A tryptophan in a loop of the target, a BPSL0067 family protein from Gammaproteobacteria, lay amid the site occupied by a 69-residue minibinder. All structures and binding effects described here were computed, and none was measured.

Target sequence: MPRTDGYRSYIDVDRIVTENDKLVSTGSCAALVQYYTKVGVTSGWVAGEEVLGSKIIKRGTAIATFVNGDYPNLPSGNHAALFVEQNDTSITVVDQWEALQKPHKRVIYKKGKNSDGTFKDPSNNAEAFSIIKLKSN

Starting binder: QLLRLLAQFFKRHPRFRSLEEDFLNDPSFSDQALREVRRTGDPDQAIRRVFKEWLRNQGKEDEAAALQQ

Folding the sequences together gives this model.
Amino acid sequence: MPRTDGYRSYIDVDRIVTENDKLVSTGSCAALVQYYTKVGVTSGWVAGEEVLGSKIIKRGTAIATFVNGDYPNLPSGNHAALFVEQNDTSITVVDQWEALQKPHKRVIYKKGKNSDGTFKDPSNNAEAFSIIKLKSN
Amino acid sequence: QLLRLLAQFFKRHPRFRSLEEDFLNDPSFSDQALREVRRTGDPDQAIRRVFKEWLRNQGKEDEAAALQQ
């Protein structure tokens, strides 16, 4: 069944931060999202609604950056996270990556676009995130 | 593993030690540093190259210039 509001974490995102003393699963950003939501393998991900300004996104929703609508598992510039909240200029997420010790909550600000229309610094740019949807669901 | 290598790097570059936490908390650049260390097997040069790029991305051009290859 297709979802328009994305896939939500089965526990509150603040508990993810307080209840883990080390990285979740393999320690990648995608692994955190896969552990707490039903998004499945990254090859099945497709870009849904843009996060910033979304009226339908809920706390704990799986979000990611995409290239041409797909999540290509690039060496850098890709990111996946769990949505917490937003305002006009930023989103707050719970995420992790291999260089960290454990999941954390952080604020990501708008950074705009390059002249070719691609997002500046996508993994650190609020505008670059979309809700994760699943292909052929 | 990257934490130890970063600590060693910033010990050799104490003028930049206050930036270690900020660099580690940048997901794109800190994971890039980890991957570059794995790819090259030369932690000092890998971290130096990626940290220099990060300094430029943060608008710290004078600091980046001070960090020689």

In the starting model, that tryptophan, Trp97, hydrogen-bonded to the binder's Ser30 and Leu24 backbone and lay against its Pro27 and Asp31. The binder's third helix supplied most of the interface, while Leu2 and Leu3 of its first helix rested on target Ala99 and Gln101. Each mutant was made from, and compared with, the best design so far, called the baseline. All mutations were in the binder.

Asn25 to Ser registered a drop in predicted affinity and was not kept. Asn25, in the second helix, had only grazed target Trp97 and His104, yet the mutant could not be placed reliably on the target. Such faint contacts did not explain the loss.

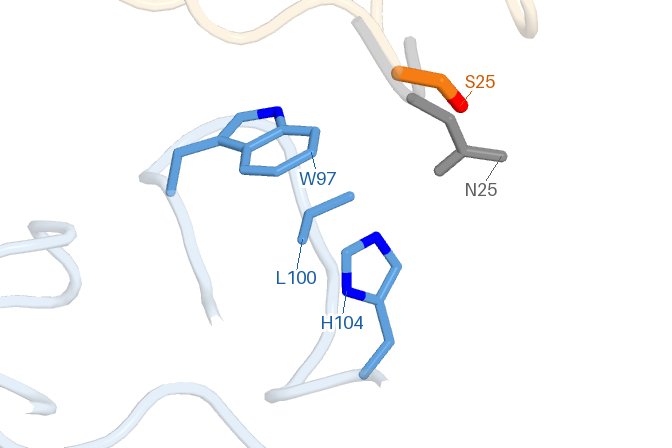
Asn25 to Ser, with the old side chain in gray, the new one in orange, and target Trp97, Leu100 and His104 in blue. Dashes in these pictures mark polar contacts in a single prediction; a bond that most other predictions lack is treated as absent in the text.

Introducing Leu3 to Gln and Asp31 to His decreased predicted affinity, so the baseline stood. Leu3 had rested on target Gln101, and Asp31 had hydrogen-bonded to the backbone of target Glu98 and Ala99. No dependable binding pose emerged. A histidine ring may have fitted that backbone poorly, but the loss of a nonpolar side chain at position 3 could also have contributed.

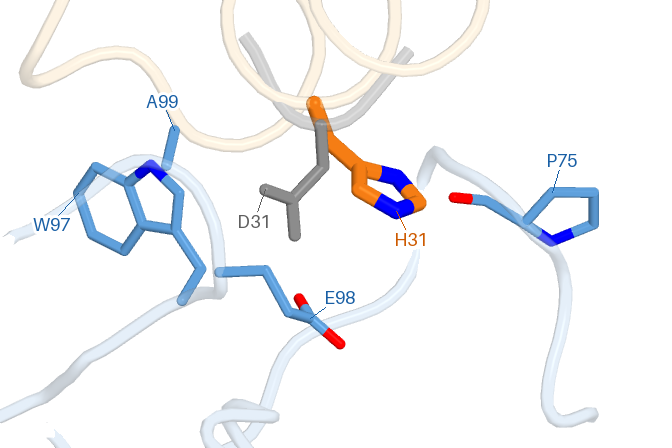
Asp31 to His beside target Pro75, Trp97, Glu98 and Ala99.

With Asp26 to Asn and Asp31 to Asn installed, the design was predicted to be a superior binder and became the baseline. Asp26, in the loop before the third helix, had sat near the like charge of target Asp121, whereas Asn26 hydrogen-bonded to it. Asn31 kept the bonds to the target backbone and added one to Glu98 itself. Elsewhere, the binder's Asn25 backbone bonded to target Arg106 and its Gln58 to target Asp121, while its Arg38 lost a salt bridge to Glu98. Replacing acids with neutral hydrogen-bond donors plausibly suited the two target carboxylates, though neither mutation was tested alone.

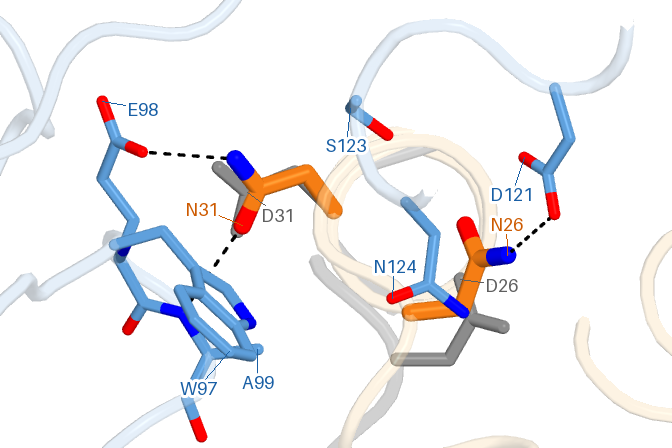
Asp26 to Asn and Asp31 to Asn, with target Trp97, Glu98, Ala99 and Asp121.

The binder was next altered by Ser30 to Val and Leu34 to Phe, which greatly loosened its modelled grip. Both lay in the third helix, where Ser30 had bonded to target Trp97 and Leu34 had leaned on target Glu98. The mutant found no convincing pose and was dropped. Valine's lack of a hydroxyl offered a likely cause, although the bulk of phenylalanine could have added to it.

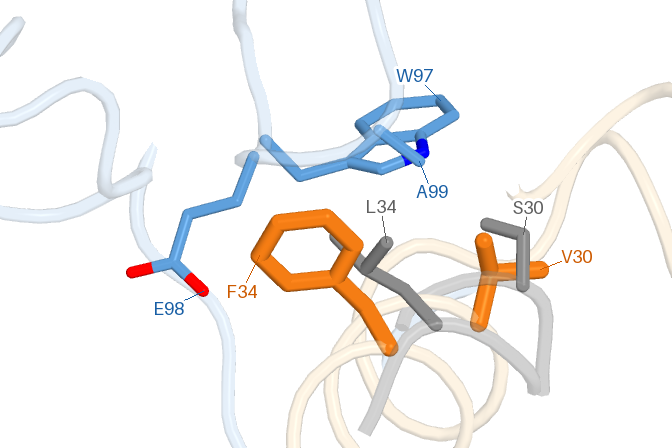
Ser30 to Val and Leu34 to Phe, with target Trp97, Glu98 and Ala99.

The outcome of Asn25 to Ser, repeated on the new baseline, was again a predicted loss of binding. The bond to target Arg106 survived, as a backbone interaction might, and binder Ser28 gained contact with target Ser76. Nothing in these contacts accounted for the decline, and Asn25 stayed.

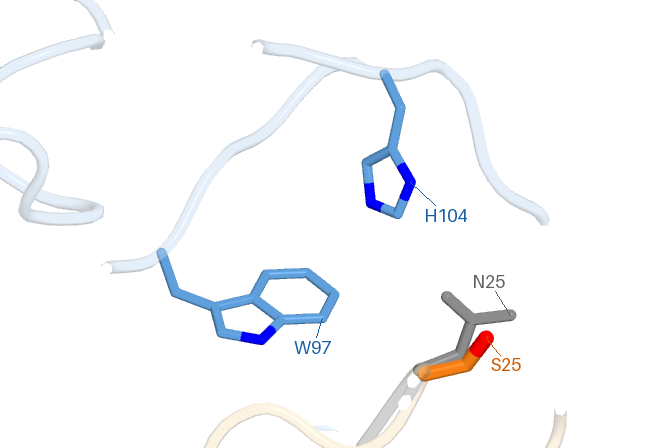
Asn25 to Ser near target Trp97 and His104.

Phe29 to Ile with Leu34 to Phe sent predicted affinity down, and neither was retained. In the third helix, Phe29 had brushed target Asp121, whereas Ile29 made no lasting contact. Phe34 reached target Ala99 as well as Glu98, but the binder's Asn25 and Gln58 lost their bonds to target Arg106 and Asp121. The pair may have shifted the binder enough to cost more than the extra packing returned.

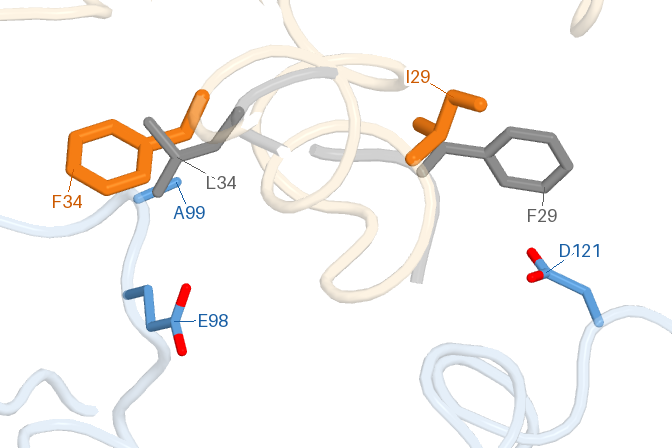
Phe29 to Ile and Leu34 to Phe, with target Glu98, Ala99 and Asp121.

Introducing Pro27 to Ala and Arg35 to Thr sharply decreased computed affinity. Pro27, at the start of the third helix, had nestled against target His79, Trp97, Arg106 and Ser123, while Arg35 had lain on target Pro75 and bonded to its backbone. The mutant had no reliable placement and was discarded. Alanine probably could not fill the space of the proline ring, nor threonine match arginine's reach, but their shares of the loss were unresolved.

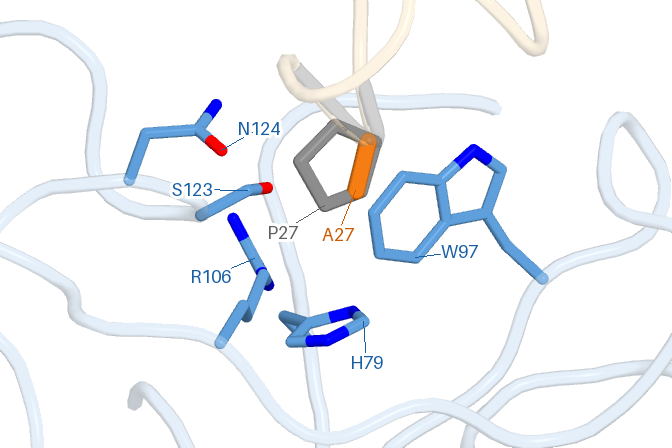
Pro27 to Ala among target His79, Trp97, Arg106, Ser123 and Asn124.

With Ser28 to Asp in place, the design was a better binder in the prediction and was carried forward. Early in the third helix, Ser28 had bonded to the backbone of target Gly77 and, through its own backbone, to target Ser123. Asp28 kept the Gly77 bond, engaged Ser123 with its side chain and lay against target Ser76. A carboxylate's ability to accept several hydrogen bonds seemingly outweighed its closeness to target Asp121. The gain came even though binder Asn26 and Gln58 lost their bonds to Asp121, and Pro27 its packing against Ser123.

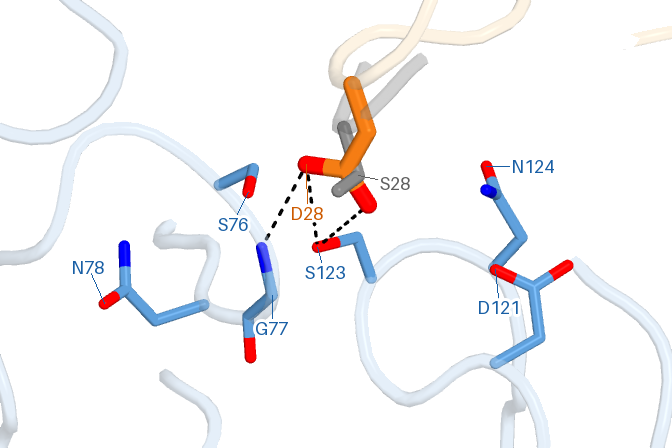
Ser28 to Asp, with target Ser76, Gly77, Asp121 and Ser123.

Altering the binder by Leu2 to Lys and Asp28 to Ala loosened its predicted hold severely, and the baseline remained. Leu2 had only skimmed target Ala99, whereas Asp28 had linked target Gly77 and Ser123. No trustworthy pose was found. Removing those hydrogen bonds seemed the likelier cause, though a new charge in the first helix could not be excluded.

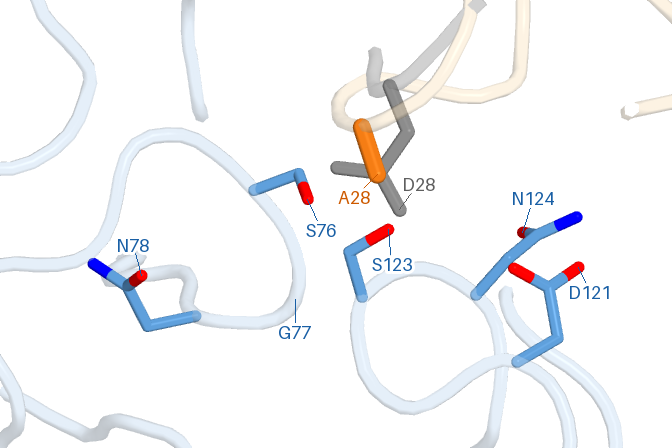
Asp28 to Ala, with target Ser76, Gly77, Asp121 and Ser123.

The result of Leu24 to Asn with Leu34 to Met was no real change in predicted binding, so both leucines stayed. Leu24, in the second helix, had lightly touched target Trp97, Ala99 and Leu100, and Asn24 grazed only Trp97. Met34 extended from target Glu98 to Ala99, and binder Pro27 regained contact with target Ser123. Either both mutations were tolerated or their effects cancelled.

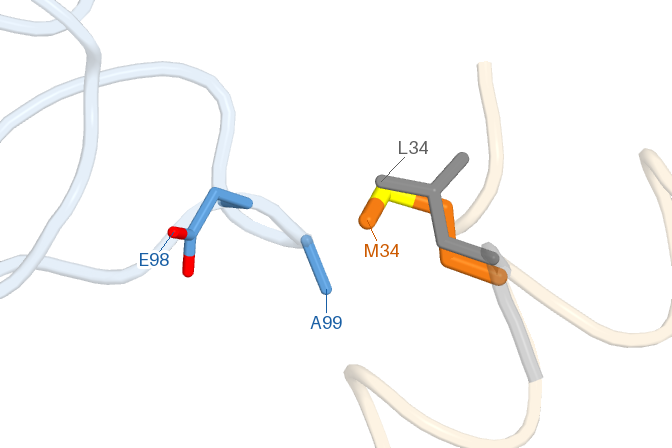
Leu34 to Met beside target Glu98 and Ala99.

Asn31 to Glu registered a steep fall in predicted affinity and was rejected. Glu31 still lay against target Trp97 and bonded to the Glu98 backbone, but it lost the bonds to the Ala99 backbone and the Glu98 side chain. It also put a negative charge beside that acid. Repulsion and extra length probably both hurt, and the return of binder Arg38's salt bridge to Glu98 did not compensate.

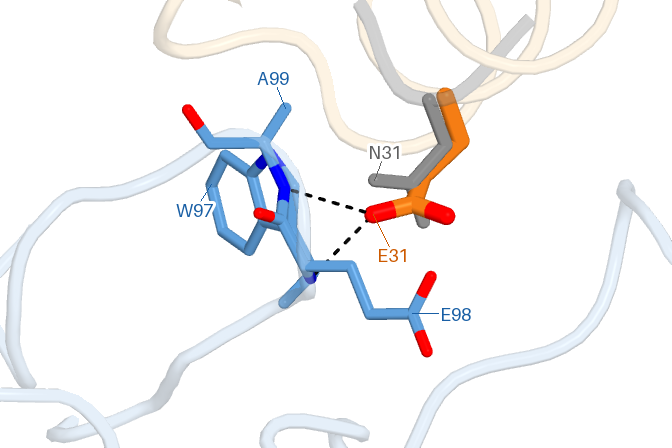
Asn31 to Glu, with target Trp97, Glu98 and Ala99.

Introducing Asn31 to Tyr greatly reduced expected affinity, and Asn31 was kept. The small amide had fitted against the target loop from Trp97 to Ala99, while the mutant could not be docked with any certainty. A large aromatic ring presumably had too little room there and could not reproduce the hydrogen bonds.

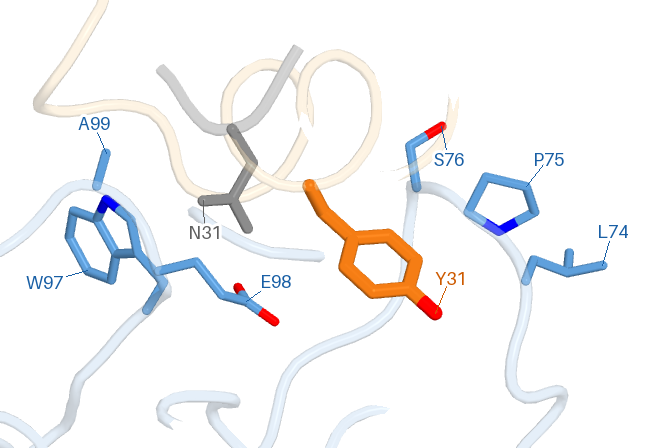
Asn31 to Tyr among target Pro75, Ser76, Trp97, Glu98 and Ala99.

With Leu2 to Ile installed, the design was modelled as an equivalent binder and was not adopted. Ile2 settled against target Ala99, which leucine had scarcely reached, but this closer nonpolar contact was apparently too small to matter.

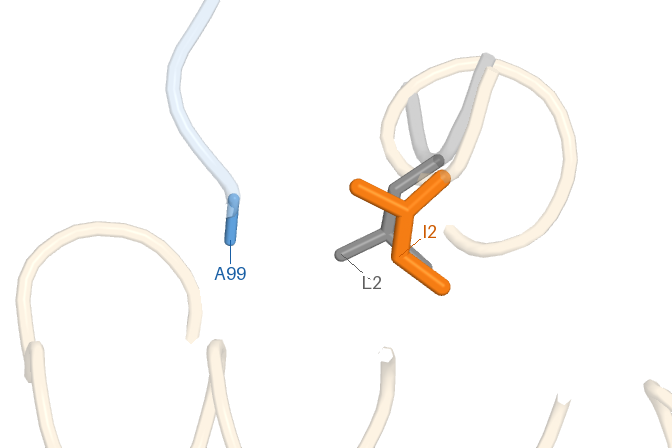
Leu2 to Ile beside target Ala99.

The binder was then changed by Ser30 to Ile and Asn31 to Tyr, and its computed grip became far looser. The pair removed side-chain hydrogen bonds to target Trp97, Glu98 and Ala99, left no credible pose, and was set aside. Since Tyr31 alone had already been very damaging, this mutant said little about isoleucine.

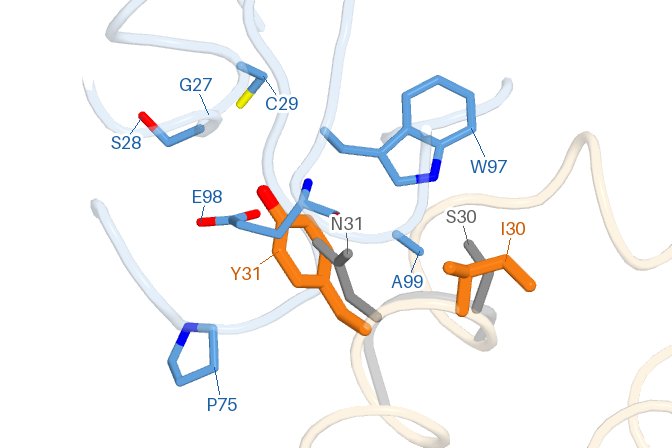
Ser30 to Ile and Asn31 to Tyr, laid onto the earlier design's pose, with target residues including Cys29, Pro75, Trp97 and Glu98.

The outcome of Leu34 to Met with Arg35 to Gln was a loss of predicted binding, leaving the baseline as it was. Met34 again covered target Glu98 and Ala99, while Gln35 gave up arginine's light touch on target Pro75. Binder Asn26 and Pro27 recovered their contacts with target Asp121 and Ser123, to no net benefit. Because Met34 had appeared in a neutral pair, suspicion fell on losing Arg35, perhaps for its positive charge near an acidic site.

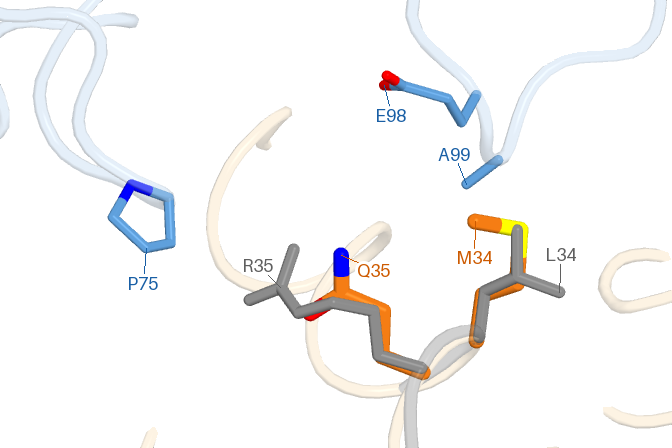
Leu34 to Met and Arg35 to Gln, with target Pro75, Glu98 and Ala99.

Ser30 to Ala took predicted affinity far down and was not kept. Serine had hydrogen-bonded to target Trp97, whereas alanine made only glancing contact with Trp97 and Ala99. This mutation removed a hydroxyl without adding bulk, making it the clearest evidence that the bond mattered. It also fitted the losses in the pairs containing Val30 and Ile30.

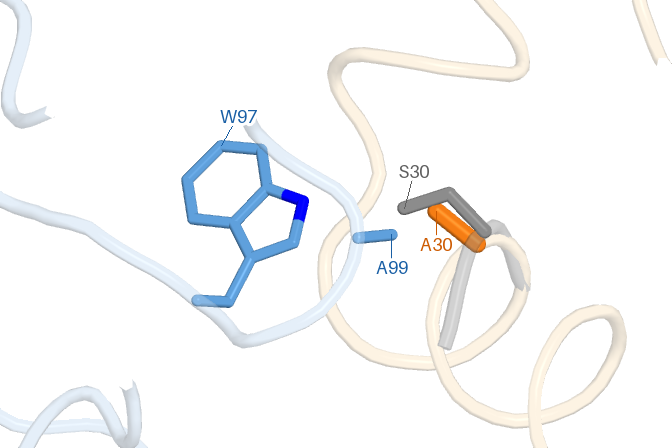
Ser30 to Ala beside target Trp97 and Ala99.

Introducing Leu2 to Phe and Asn25 to Met increased predicted affinity, and the mutant became the baseline. Both old residues had made only marginal contacts, but Phe2 pressed against target Ala99 and Met25 against target Trp97. Binder Leu24 also closed onto Ala99 and formed a backbone bond to Trp97, although Asn31 lost its bond to the side chain of target Glu98. Better nonpolar coverage of this loop was the probable benefit, and neither mutation could be credited separately.

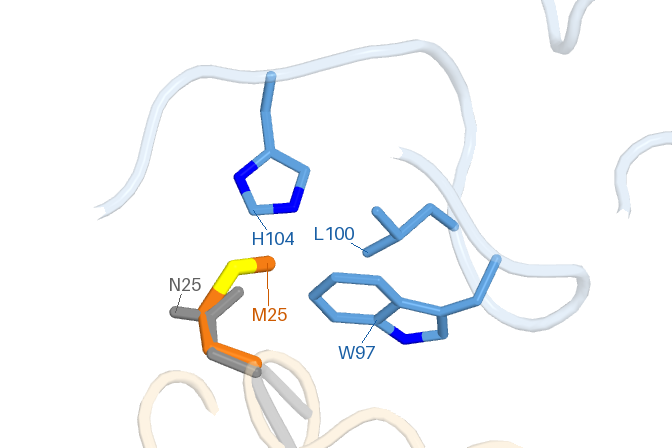
Asn25 to Met, with target Trp97, Leu100 and His104.

With Ala65 to Arg in place, the design was expected to bind about equally well, and alanine stayed. Neither side chain at this position in the fifth helix made sustained contact with the target.

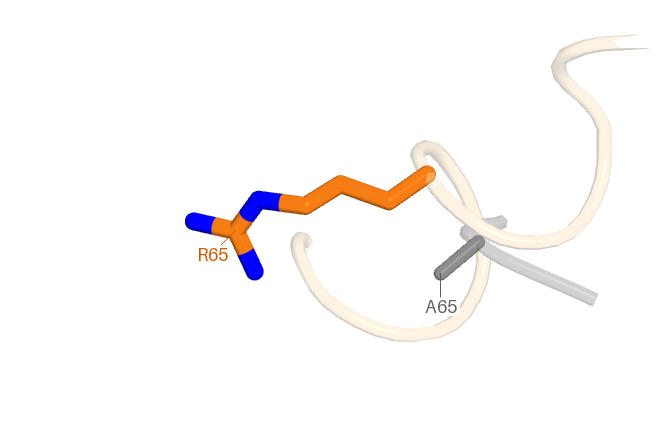
Ala65 to Arg, with no target residue near enough to be drawn.

Altering the binder by Glu61 to His left its predicted grip much as it was, and the mutation was not carried forward. This fifth-helix position had no persistent target contact before or after. Binder Arg38 regained its salt bridge to target Glu98 without evident benefit.

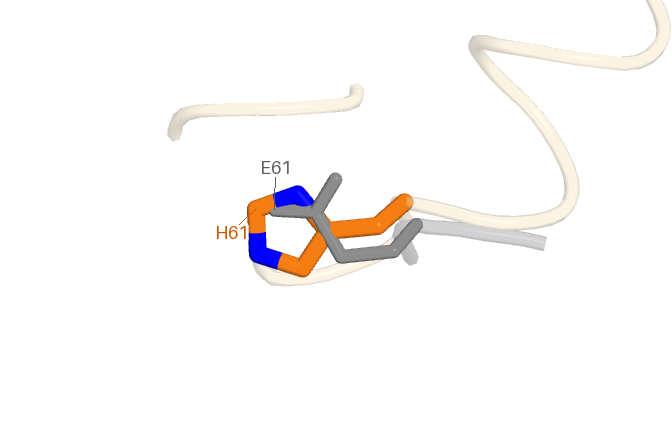
Glu61 to His, with no target residue close enough to show.

The best design overall combined Leu2 to Phe, Asn25 to Met, Asp26 to Asn, Ser28 to Asp and Asp31 to Asn. It was predicted to bind far better than the starting design, and its interface was modelled with confidence.

Final binder: QFLRLLAQFFKRHPRFRSLEEDFLMNPDFSNQALREVRRTGDPDQAIRRVFKEWLRNQGKEDEAAALQQ

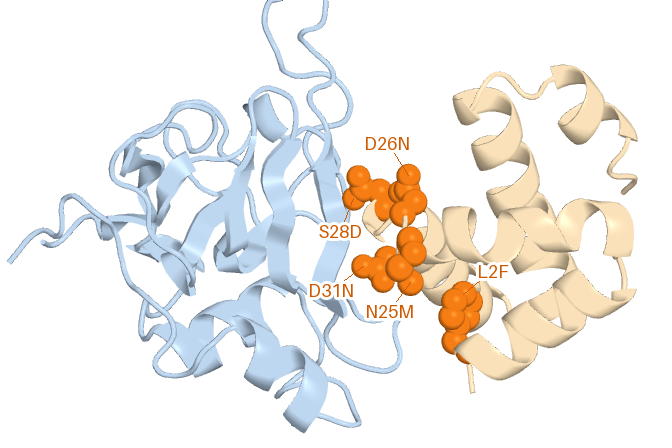
The whole final complex, with the target in pale blue, the binder in pale orange and the side chains that differ from the start as orange spheres.

The predictions favored a binder that surrounded target Trp97 with compact side chains from the third helix. The firmest evidence, from single mutations, supported serine at 30 to bond to Trp97, asparagine at 31 to bond to the backbone of target Glu98 and Ala99, and aspartate at 28 to link target Gly77 and Ser123. Paired mutations gave less direct support to proline at 27, a neutral amide at 26, arginine at 35, and large nonpolar residues at 2 and 25 covering Ala99 and Trp97. Leucines at 3, 24 and 34 completed the packing, while the mutations at 61 and 65 offered nothing.

The predictions disfavored losing the hydroxyl at 30, placing a long acid or an aromatic ring at 31, and using serine at 25. Phenylalanine at 34 appeared only in losing pairs. Charge was best judged position by position: removing the acids at 26 and 31 improved modelled binding, yet so did adding one at 28, where the target offered it hydrogen-bond partners.